Swaps in a Minibinder Against a Bacterial DUF1398 Family Protein

The target is a DUF1398 family protein from Bacteria, and the binder is a 94-residue minibinder.

Target sequence: MQIAFTLEDIDRAHEGVTQETVRKYLADLHGLGVFTYTTYISDGHSEYFDIRGNKLSSAPVHEAYAVSDGADREAMRRALDAHGRREMDYFTFVRQLAAAGVCTWVMNPVGMTCSYHSKSGELLRSTRRSGRSMPKPLSRSFRTRPARGSS
Starting binder sequence: SPSEIIEEIFDMLEEMLRLILRLAEREGGEEVSEELLERLVYLHQRFVPIRDEYKRKKRKGEGTEEVRKKFEKLREDARELLEEIKRILEEAEQ

The predicted pose of the binder on its target:
């Protein structure tokens, strides 16, 4: 009944993760027992779920951004494309997602998929196996890059 | 009781994930395992809010029969998917 992983375990798995190594991070999360996690665009916090549905919540990563009530799928697509091409920093990316009406994204580490949802829970987009289109994990260490790439 | 149904659903979700991962390891199983995994994620996403509703109603001392019916439906859907996964895996391993 108790969740088998901690935020410390997740932070340890997140050390040194980049857009190029996010697949390794997702595999590590699966190994910890994370089945899915939901990230809230407004403040960057995440809810991690095991297969039984037990939840572990992280703290906010940034100050709250307003999420638009209306979904703008084209604006969302442009932000995702720019982020996937590494043309946009993380905070600009999430601000553009918020303005486009994206409320959450849901990652499935096993399938390496991400789905994006509006405030009403409407599915706006789903991505698969791309890696390049996957959002970076949200932790404090993710906001700054180490001077030397850690192993 | 809802708690007994919940435990059955737990067991099925865990079994389905294990079997899907076994299927994904086999040559030719990647695409079908991805489809099955998406269906498992969908079941899981349906399960979480029903479990939250159950916890809320128990906390408030409200009746839980409506939640029980939702769990019964989810259990049936999970049984169907689990049996489908088993059939697909059995065929792949022959």
């Amino acid at each position: 009944m108790q969740i088998a992983f901690t935020l410390e375990d997740i932070d340890r798995a997140h050390e040194g993760v980049t857009q190029e190594t996010v697949r390794k991070y997702l595999a590590d999360l699966h190994g910890l027992g994370v089945f899915t996690y939901t990230t809230y665009i407004s403040d960057g916090h995440s809810e991690y779920f095991d297969i039984r549905g037990n939840k572990l919540s992280s703290a906010p990563v940034h100050e709250a951004y307003a999420v638009s009530d209306g979904a703008d799928r084209e604006a969302m697509r442009r932000a995702l494309d720019a982020h996937g091409r590494r043309e946009m920093d993380y905070f600009t990316f999430v601000r553009q997602l918020a303005a486009a009406g994206v409320c959450t994204w849901v990652m499935n580490p096993v399938g390496m998929t991400c789905s994006y949802h509006s405030k009403s829970g409407e599915l706006l987009r789903s991505t698969r196996r791309s890696g390049r289109s996957m959002p970076k994990p949200l932790s404090r260490s993710f906001r700054t890059r180490p001077a030397r790439g850690s192993s | 009781s809802p708690s007994e149904i919940i435990e059955e659903i737990f067991d099925m979700l865990e079994e389905m994930l294990r079997l899907i991962l076994r299927l994904a390891e086999r040559e030719g199983g990647e695409e079908v395992s991805e489809e099955l995994l998406e269906r498992l994620v969908y079941l899981h996403q349906r399960f979480v809010p029903i479990r939250d509703e159950y916890k809320r109603k128990k906390r408030k001392g409200e009746g839980t029969e409506e939640v029980r019916k939702k769990f019964e439906k989810l259990r049936e859907d999970a049984r169907e998917l689990l049996e489908e996964i088993k059939r697909i895996l059995e065929e792949a391993e022959q």

Everything below, the structures as well as the verdicts on binding, is computed from predicted complexes and has not been measured in a laboratory.

Consider L13V with A24R, both on the binder's first helix. Relative to the current lead, here the starting design, this candidate's predicted affinity for the target is raised. V13 still rests against target I51, as L13 did. A24 touches nothing steadily, while the R24 side chain hydrogen-bonds to the backbone of target V110. Binder D11 also gains a salt bridge with target R52. The new polar contacts may explain the gain, though the two swaps aren't separated. Both are carried forward.

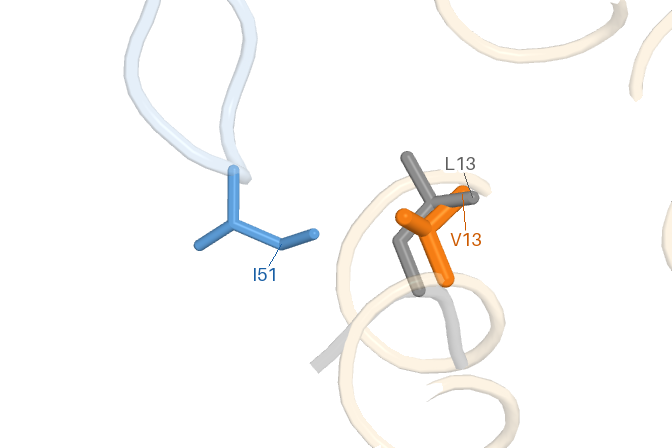
L13V beside target I51, with the old side chain in gray, the new one in orange and the target in blue. Dashes in these pictures mark polar contacts in a single prediction; the discussion ignores those that don't recur across predictions.

E14M, L17Y and R24E, all on the first helix, together make predicted binding much weaker. In the current lead, E14 forms a salt bridge with target R52, L17 sits against F35 and I51, and R24 holds the backbone of V110. The candidate has no reliably predicted placement, so its new contacts can't be read. Losing a negative charge near R52 may contribute, but the three swaps can't be told apart. The lead stays unchanged.

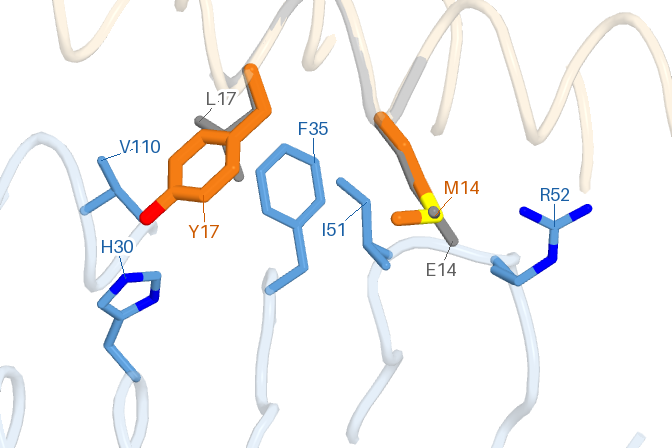
L17Y and E14M laid onto the earlier design's pose, near target H30, F35, I51, R52 and V110.

With E34K, L37V and L40A, all on the second helix, the candidate likely ranks far below the current lead as a binder. E34 only grazes target R128 and R129; K34 rests on T113 and R128, bringing a positive charge to a positive patch. V37 keeps V110 and adds N108 and G111, while A40 loses most of L40's contact with F35. Like charges and a smaller nonpolar contact are plausible causes, but neither is isolated. All three are dropped.

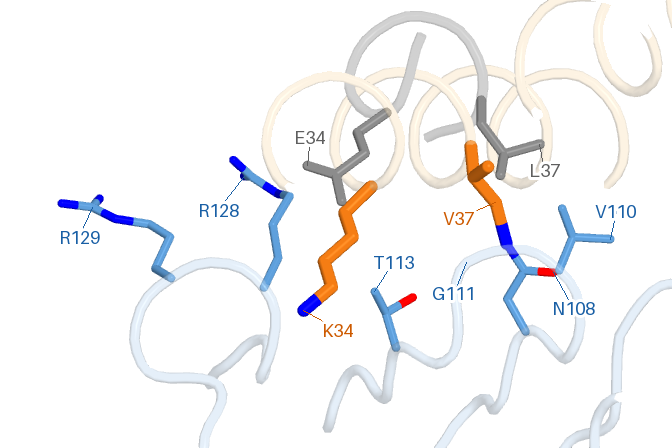
L37V and E34K near target N108, V110, G111, T113, R128 and R129.

If E7K and L17A go ahead, the current lead is predicted to remain much the better binder of the target. Both sit on the first helix. E7 has a salt bridge with target R52, whereas K7 makes no steady contact. L17 fills space against F35 and I51; A17 leaves only a faint touch on I51. The losses of charge pairing and nonpolar surface both fit the result, and their shares are unknown. Neither swap is kept.

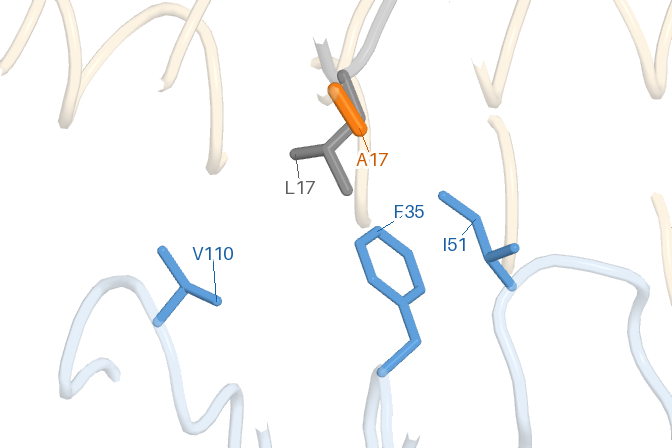
L17A near target F35, I51 and V110.

One would expect the candidate with E14N, L37F and R51K to bind the target more weakly than the current lead. On the first helix, N14 loses E14's salt bridge with target R52 and just brushes I51. On the second, F37 keeps V110 and adds G111, while K51 still hydrogen-bonds to target backbone, at R52 instead of G53. The missing charge at 14 is the clearest loss, though it isn't tested alone. The lead stands.

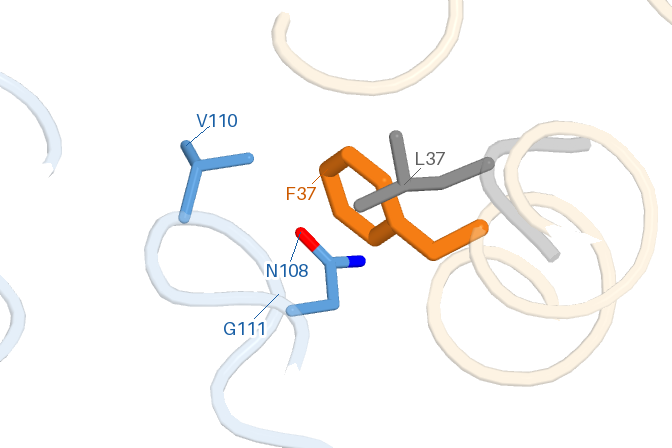
L37F near target N108, V110 and G111.

Consider L21Q and R51I. Relative to the current lead, predicted affinity for the target is greatly lowered. On the first helix, L21 has only slight contact with target V110, and Q21 has little more, with H30 and V110. On the second, the R51 side chain hydrogen-bonds to the backbone of G53, and I51 makes no steady contact. Isoleucine's side chain can't form that bond, which may matter more than the change at 21. Both swaps are set aside.

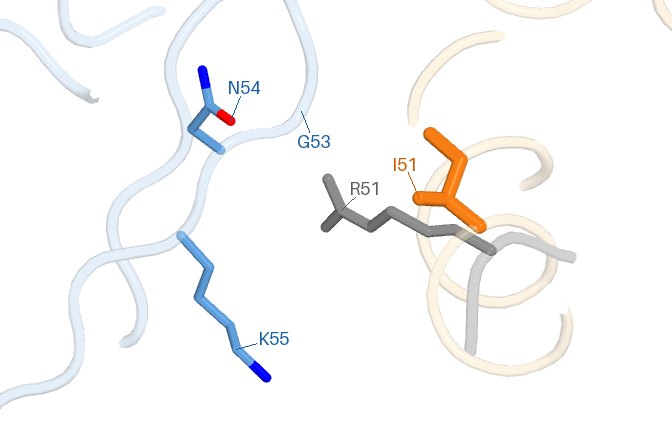
R51I near target G53, N54 and K55.

F10L, E14N and L37T are predicted to make binding far weaker. In the current lead, F10 on the first helix lies against target R52 and G53, its neighbor E14 pairs with R52, and L37 on the second helix covers V110. No dependable placement is predicted for the candidate, so there are no new contacts to compare. The swaps remove an aromatic ring, a charge and nonpolar bulk, any of which could contribute. The lead is kept.

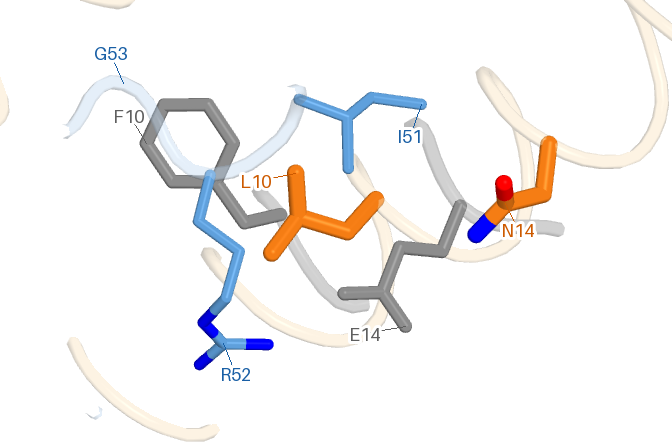
F10L and E14N near target I51, R52 and G53.

With D11N, E14V and E34D, the candidate likely ranks below the current lead as a binder. On the first helix, N11 and V14 both give up salt bridges with target R52, although V14 still meets I51. On the second, D34 gains a salt bridge with R129, where E34 had only light contact. The new charge pair apparently doesn't make up for the two lost at R52. These swaps go no further.

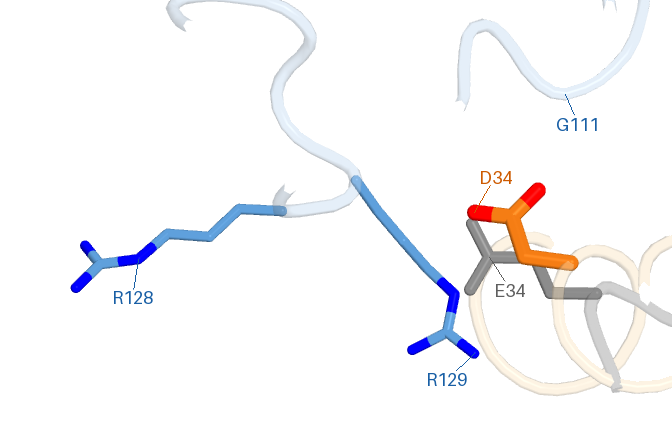
E34D near target G111, R128 and R129.

If E34F, V41E and R56A go ahead, the current lead is predicted to be by far the better binder of the target. All three are on the second helix. F34 rests on target R129. E41 gives up V41's contact with F35, keeps T36 and N108, and hydrogen-bonds to N108. Residue 56 has no steady contact before or after. D11's salt bridge with R52 also disappears, but the contacts don't clearly account for so large a drop. The lead is unchanged.

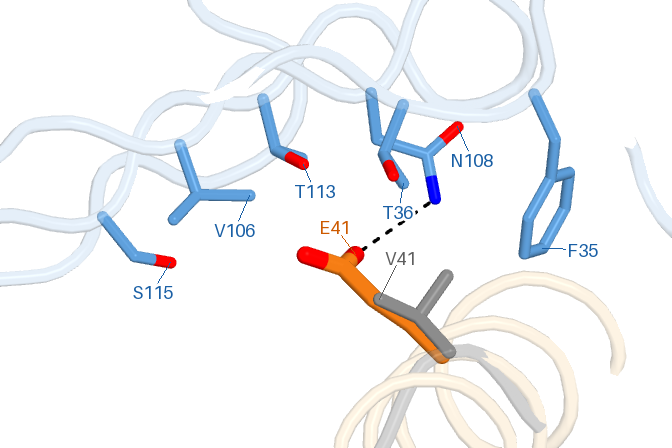
V41E near target F35, T36, V106, N108, T113 and S115.

One would expect the candidate with F10R, D11L and F47M to bind the target more weakly than the current lead. On the first helix, R10 places a positive charge close to the positive charge of target R52, and L11 loses D11's salt bridge with that same residue. On the second, M47 touches I51, R52 and G53 only lightly. Poorer charge matching around R52 is a likely reason, shared between positions 10 and 11. None of the three is adopted.

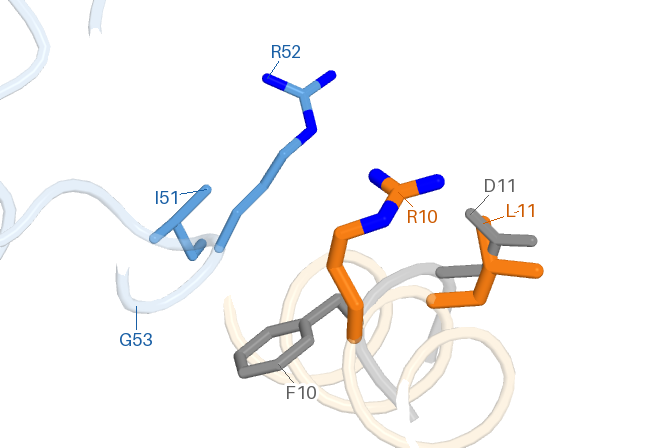
F10R and D11L near target I51, R52 and G53.

Consider F10Y with Q45V. Relative to the current lead, predicted affinity for the target is lowered. Y10 on the first helix keeps its contact with target R52 but loses G53. V45 on the second helix rests against V106, just as Q45 did. Elsewhere, D11 loses its salt bridge with R52, and binder D52 gains one with target K55. The lost pairing at R52 may weigh most, but the evidence is thin. The lead holds.

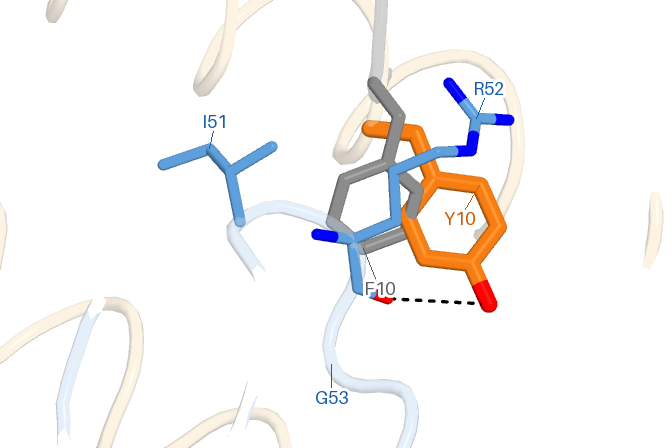
F10Y near target I51, R52 and G53.

F10Q, E34F and T64Y together make predicted binding stronger. On the first helix, the Q10 side chain hydrogen-bonds to target R52, including its backbone, where F10 offered only nonpolar contact. On the second, F34 covers T113 and R128, which E34 did not. Y64, in a loop, touches nothing steadily. E31 gains a salt bridge with R128, while E7 loses its own with R52. Better polar matching at 10 and more contact at 34 could both help, though neither is isolated. All three join the lead.

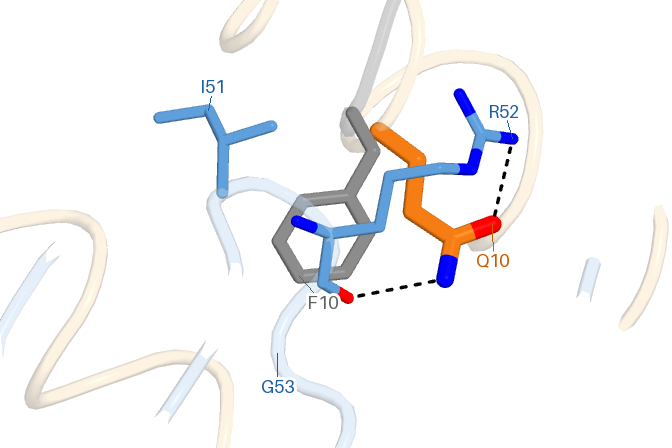
F10Q near target I51, R52 and G53.

With Q10D and F34Y, the candidate likely ranks below the current lead as a binder. On the first helix, D10 trades Q10's hydrogen bonds for a salt bridge with target R52. On the second, Y34 keeps T113 and R128 and adds R129. Neither local change looks harmful, but R51 loses its hydrogen bond to N54 and H44 its contact with F49. The contacts give only a partial explanation. The swaps are not retained.

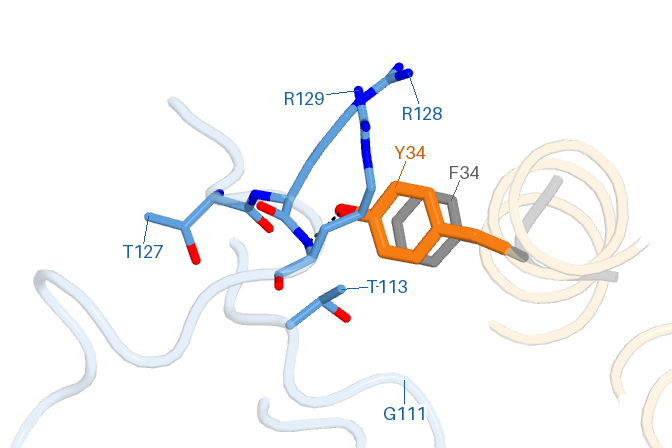
F34Y near target G111, T113, T127, R128 and R129.

If L17F, E31Q and L37I go ahead, the current lead is predicted to be roughly matched as a binder of the target. On the first helix, F17 keeps F35 and I51 and reaches H30 and V110 as well. On the second, Q31 loses E31's salt bridge with R128, while I37 keeps L37's contacts with F35 and V110. The larger ring at 17 may offset the lost charge pair. With no clear gain, the lead stays as it was.

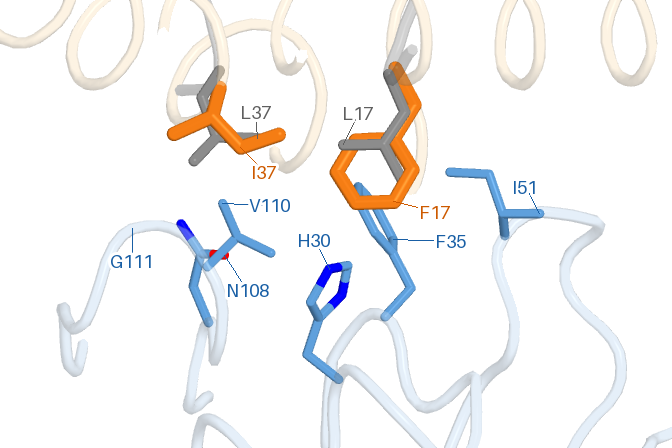
L17F and L37I near target H30, F35, I51, N108, V110 and G111.

One would expect the candidate with L37F and V41A, both on the second helix, to bind the target more weakly than the current lead. F37 keeps V110, adds G111 and hydrogen-bonds to N108 through its own backbone, but loses F35. A41 only skims F35, T36 and N108, all of which V41 covers well. Reduced nonpolar contact around F35 is a reasonable explanation for the pair. Both are discarded.

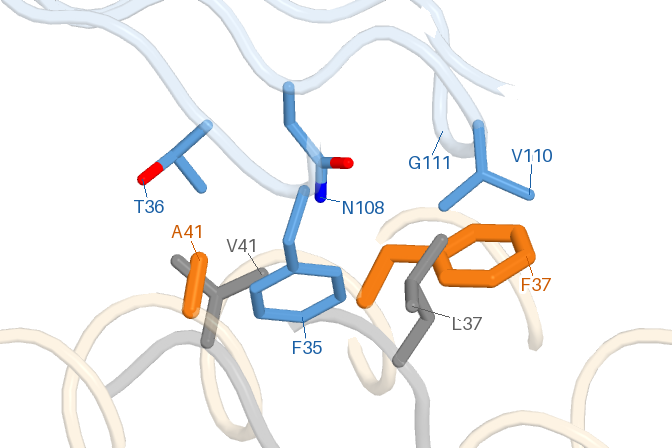
L37F and V41A near target F35, T36, N108, V110 and G111.

Consider D11K with L40Y. Relative to the current lead, predicted affinity for the target is greatly lowered. D11, on the first helix, pairs with target R52, and L40, on the second, lies against F35. The candidate's placement is too uncertain to show what K11 and Y40 do. Replacing a negative charge with a positive one near R52 is an obvious concern, but the larger side chain at 40 may also matter. The lead remains.

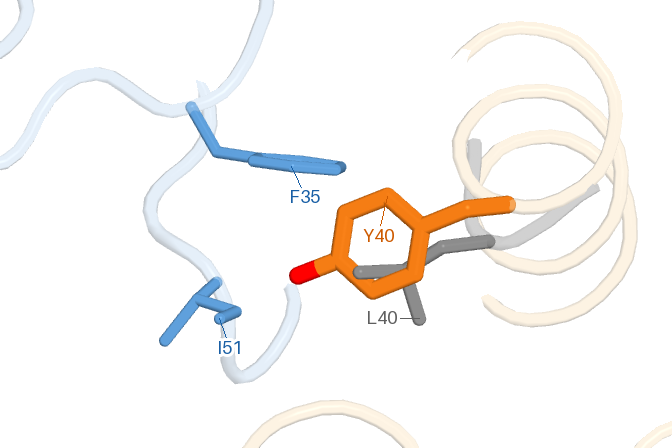
L40Y near target F35 and I51.

I9V and V41E leave predicted binding about the same. Residue 9, on the first helix, has no steady target contact with either side chain. On the second, E41 loses F35 but keeps T36 and N108 and hydrogen-bonds to N108. E30 also gains a hydrogen bond to R129 through its own backbone. The new polar contacts may balance the lost nonpolar one. The lead is not replaced.

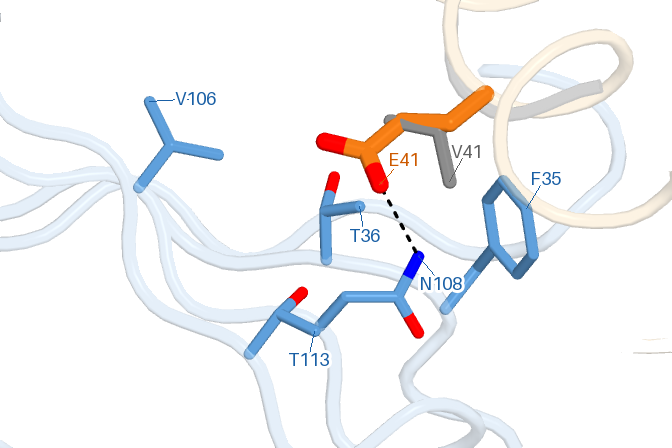
V41E near target F35, T36, V106, N108 and T113.

With E7Q, D11E and L17S, all on the first helix, the candidate likely ranks below the current lead as a binder. Q7 loses E7's slight contact with target R52. E11 keeps the negative charge of D11 but not its salt bridge with R52. S17 has only faint contact with F35 and I51, where L17 fits closely. Lost nonpolar contact at 17 and lost pairing at 11 both fit, without being separated. The lead is retained.

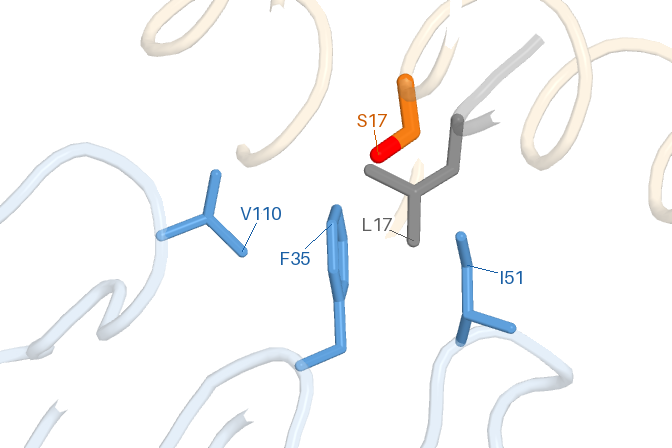
L17S near target F35, I51 and V110.

The best design overall is therefore the one carrying L13V, A24R, F10Q, E34F and T64Y, with a predicted affinity far above that of the starting design.

Final binder sequence: SPSEIIEEIQDMVEEMLRLILRLREREGGEEVSFELLERLVYLHQRFVPIRDEYKRKKRKGEGYEEVRKKFEKLREDARELLEEIKRILEEAEQ

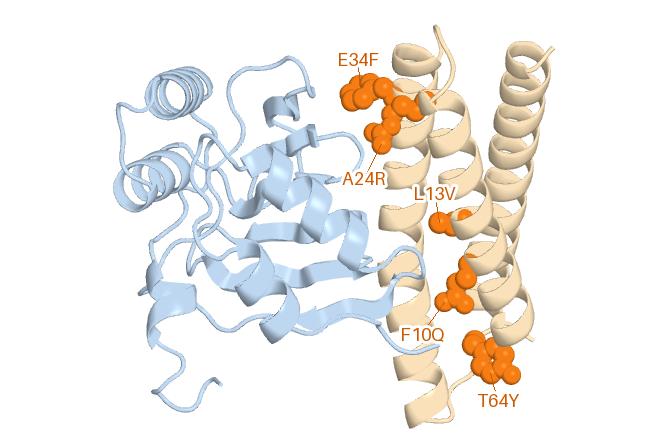
The whole final complex, with the target in pale blue, the binder in pale orange and the side chains that differ from the start as orange spheres.

What does this target want from a binder? Around target R52, the predictions favor acids at 11 and 14 and a polar, uncharged glutamine at 10. Every candidate that changes 11 or 14 does worse, even when 11 stays acidic, though always alongside other swaps. Around F35, I51 and V110, they favor nonpolar bulk: leucine at 17, 37 and 40, with phenylalanine at 17 and isoleucine at 37 tolerated together. Alanine or serine at 17, and alanine or tyrosine at 40, appear only in weaker candidates. Position 41 is less settled, since glutamate appears in both a level candidate and a much weaker one.

Arginines at 24 and 51 are worth keeping for their hydrogen bonds to target backbone. Near R128, phenylalanine at 34 belongs to the best design but also to a poor one, so its value depends on its company. The main things to avoid are added positive charge facing R52 or R128 and small side chains against F35. Most swaps were tried in groups, so these are leanings to test one at a time.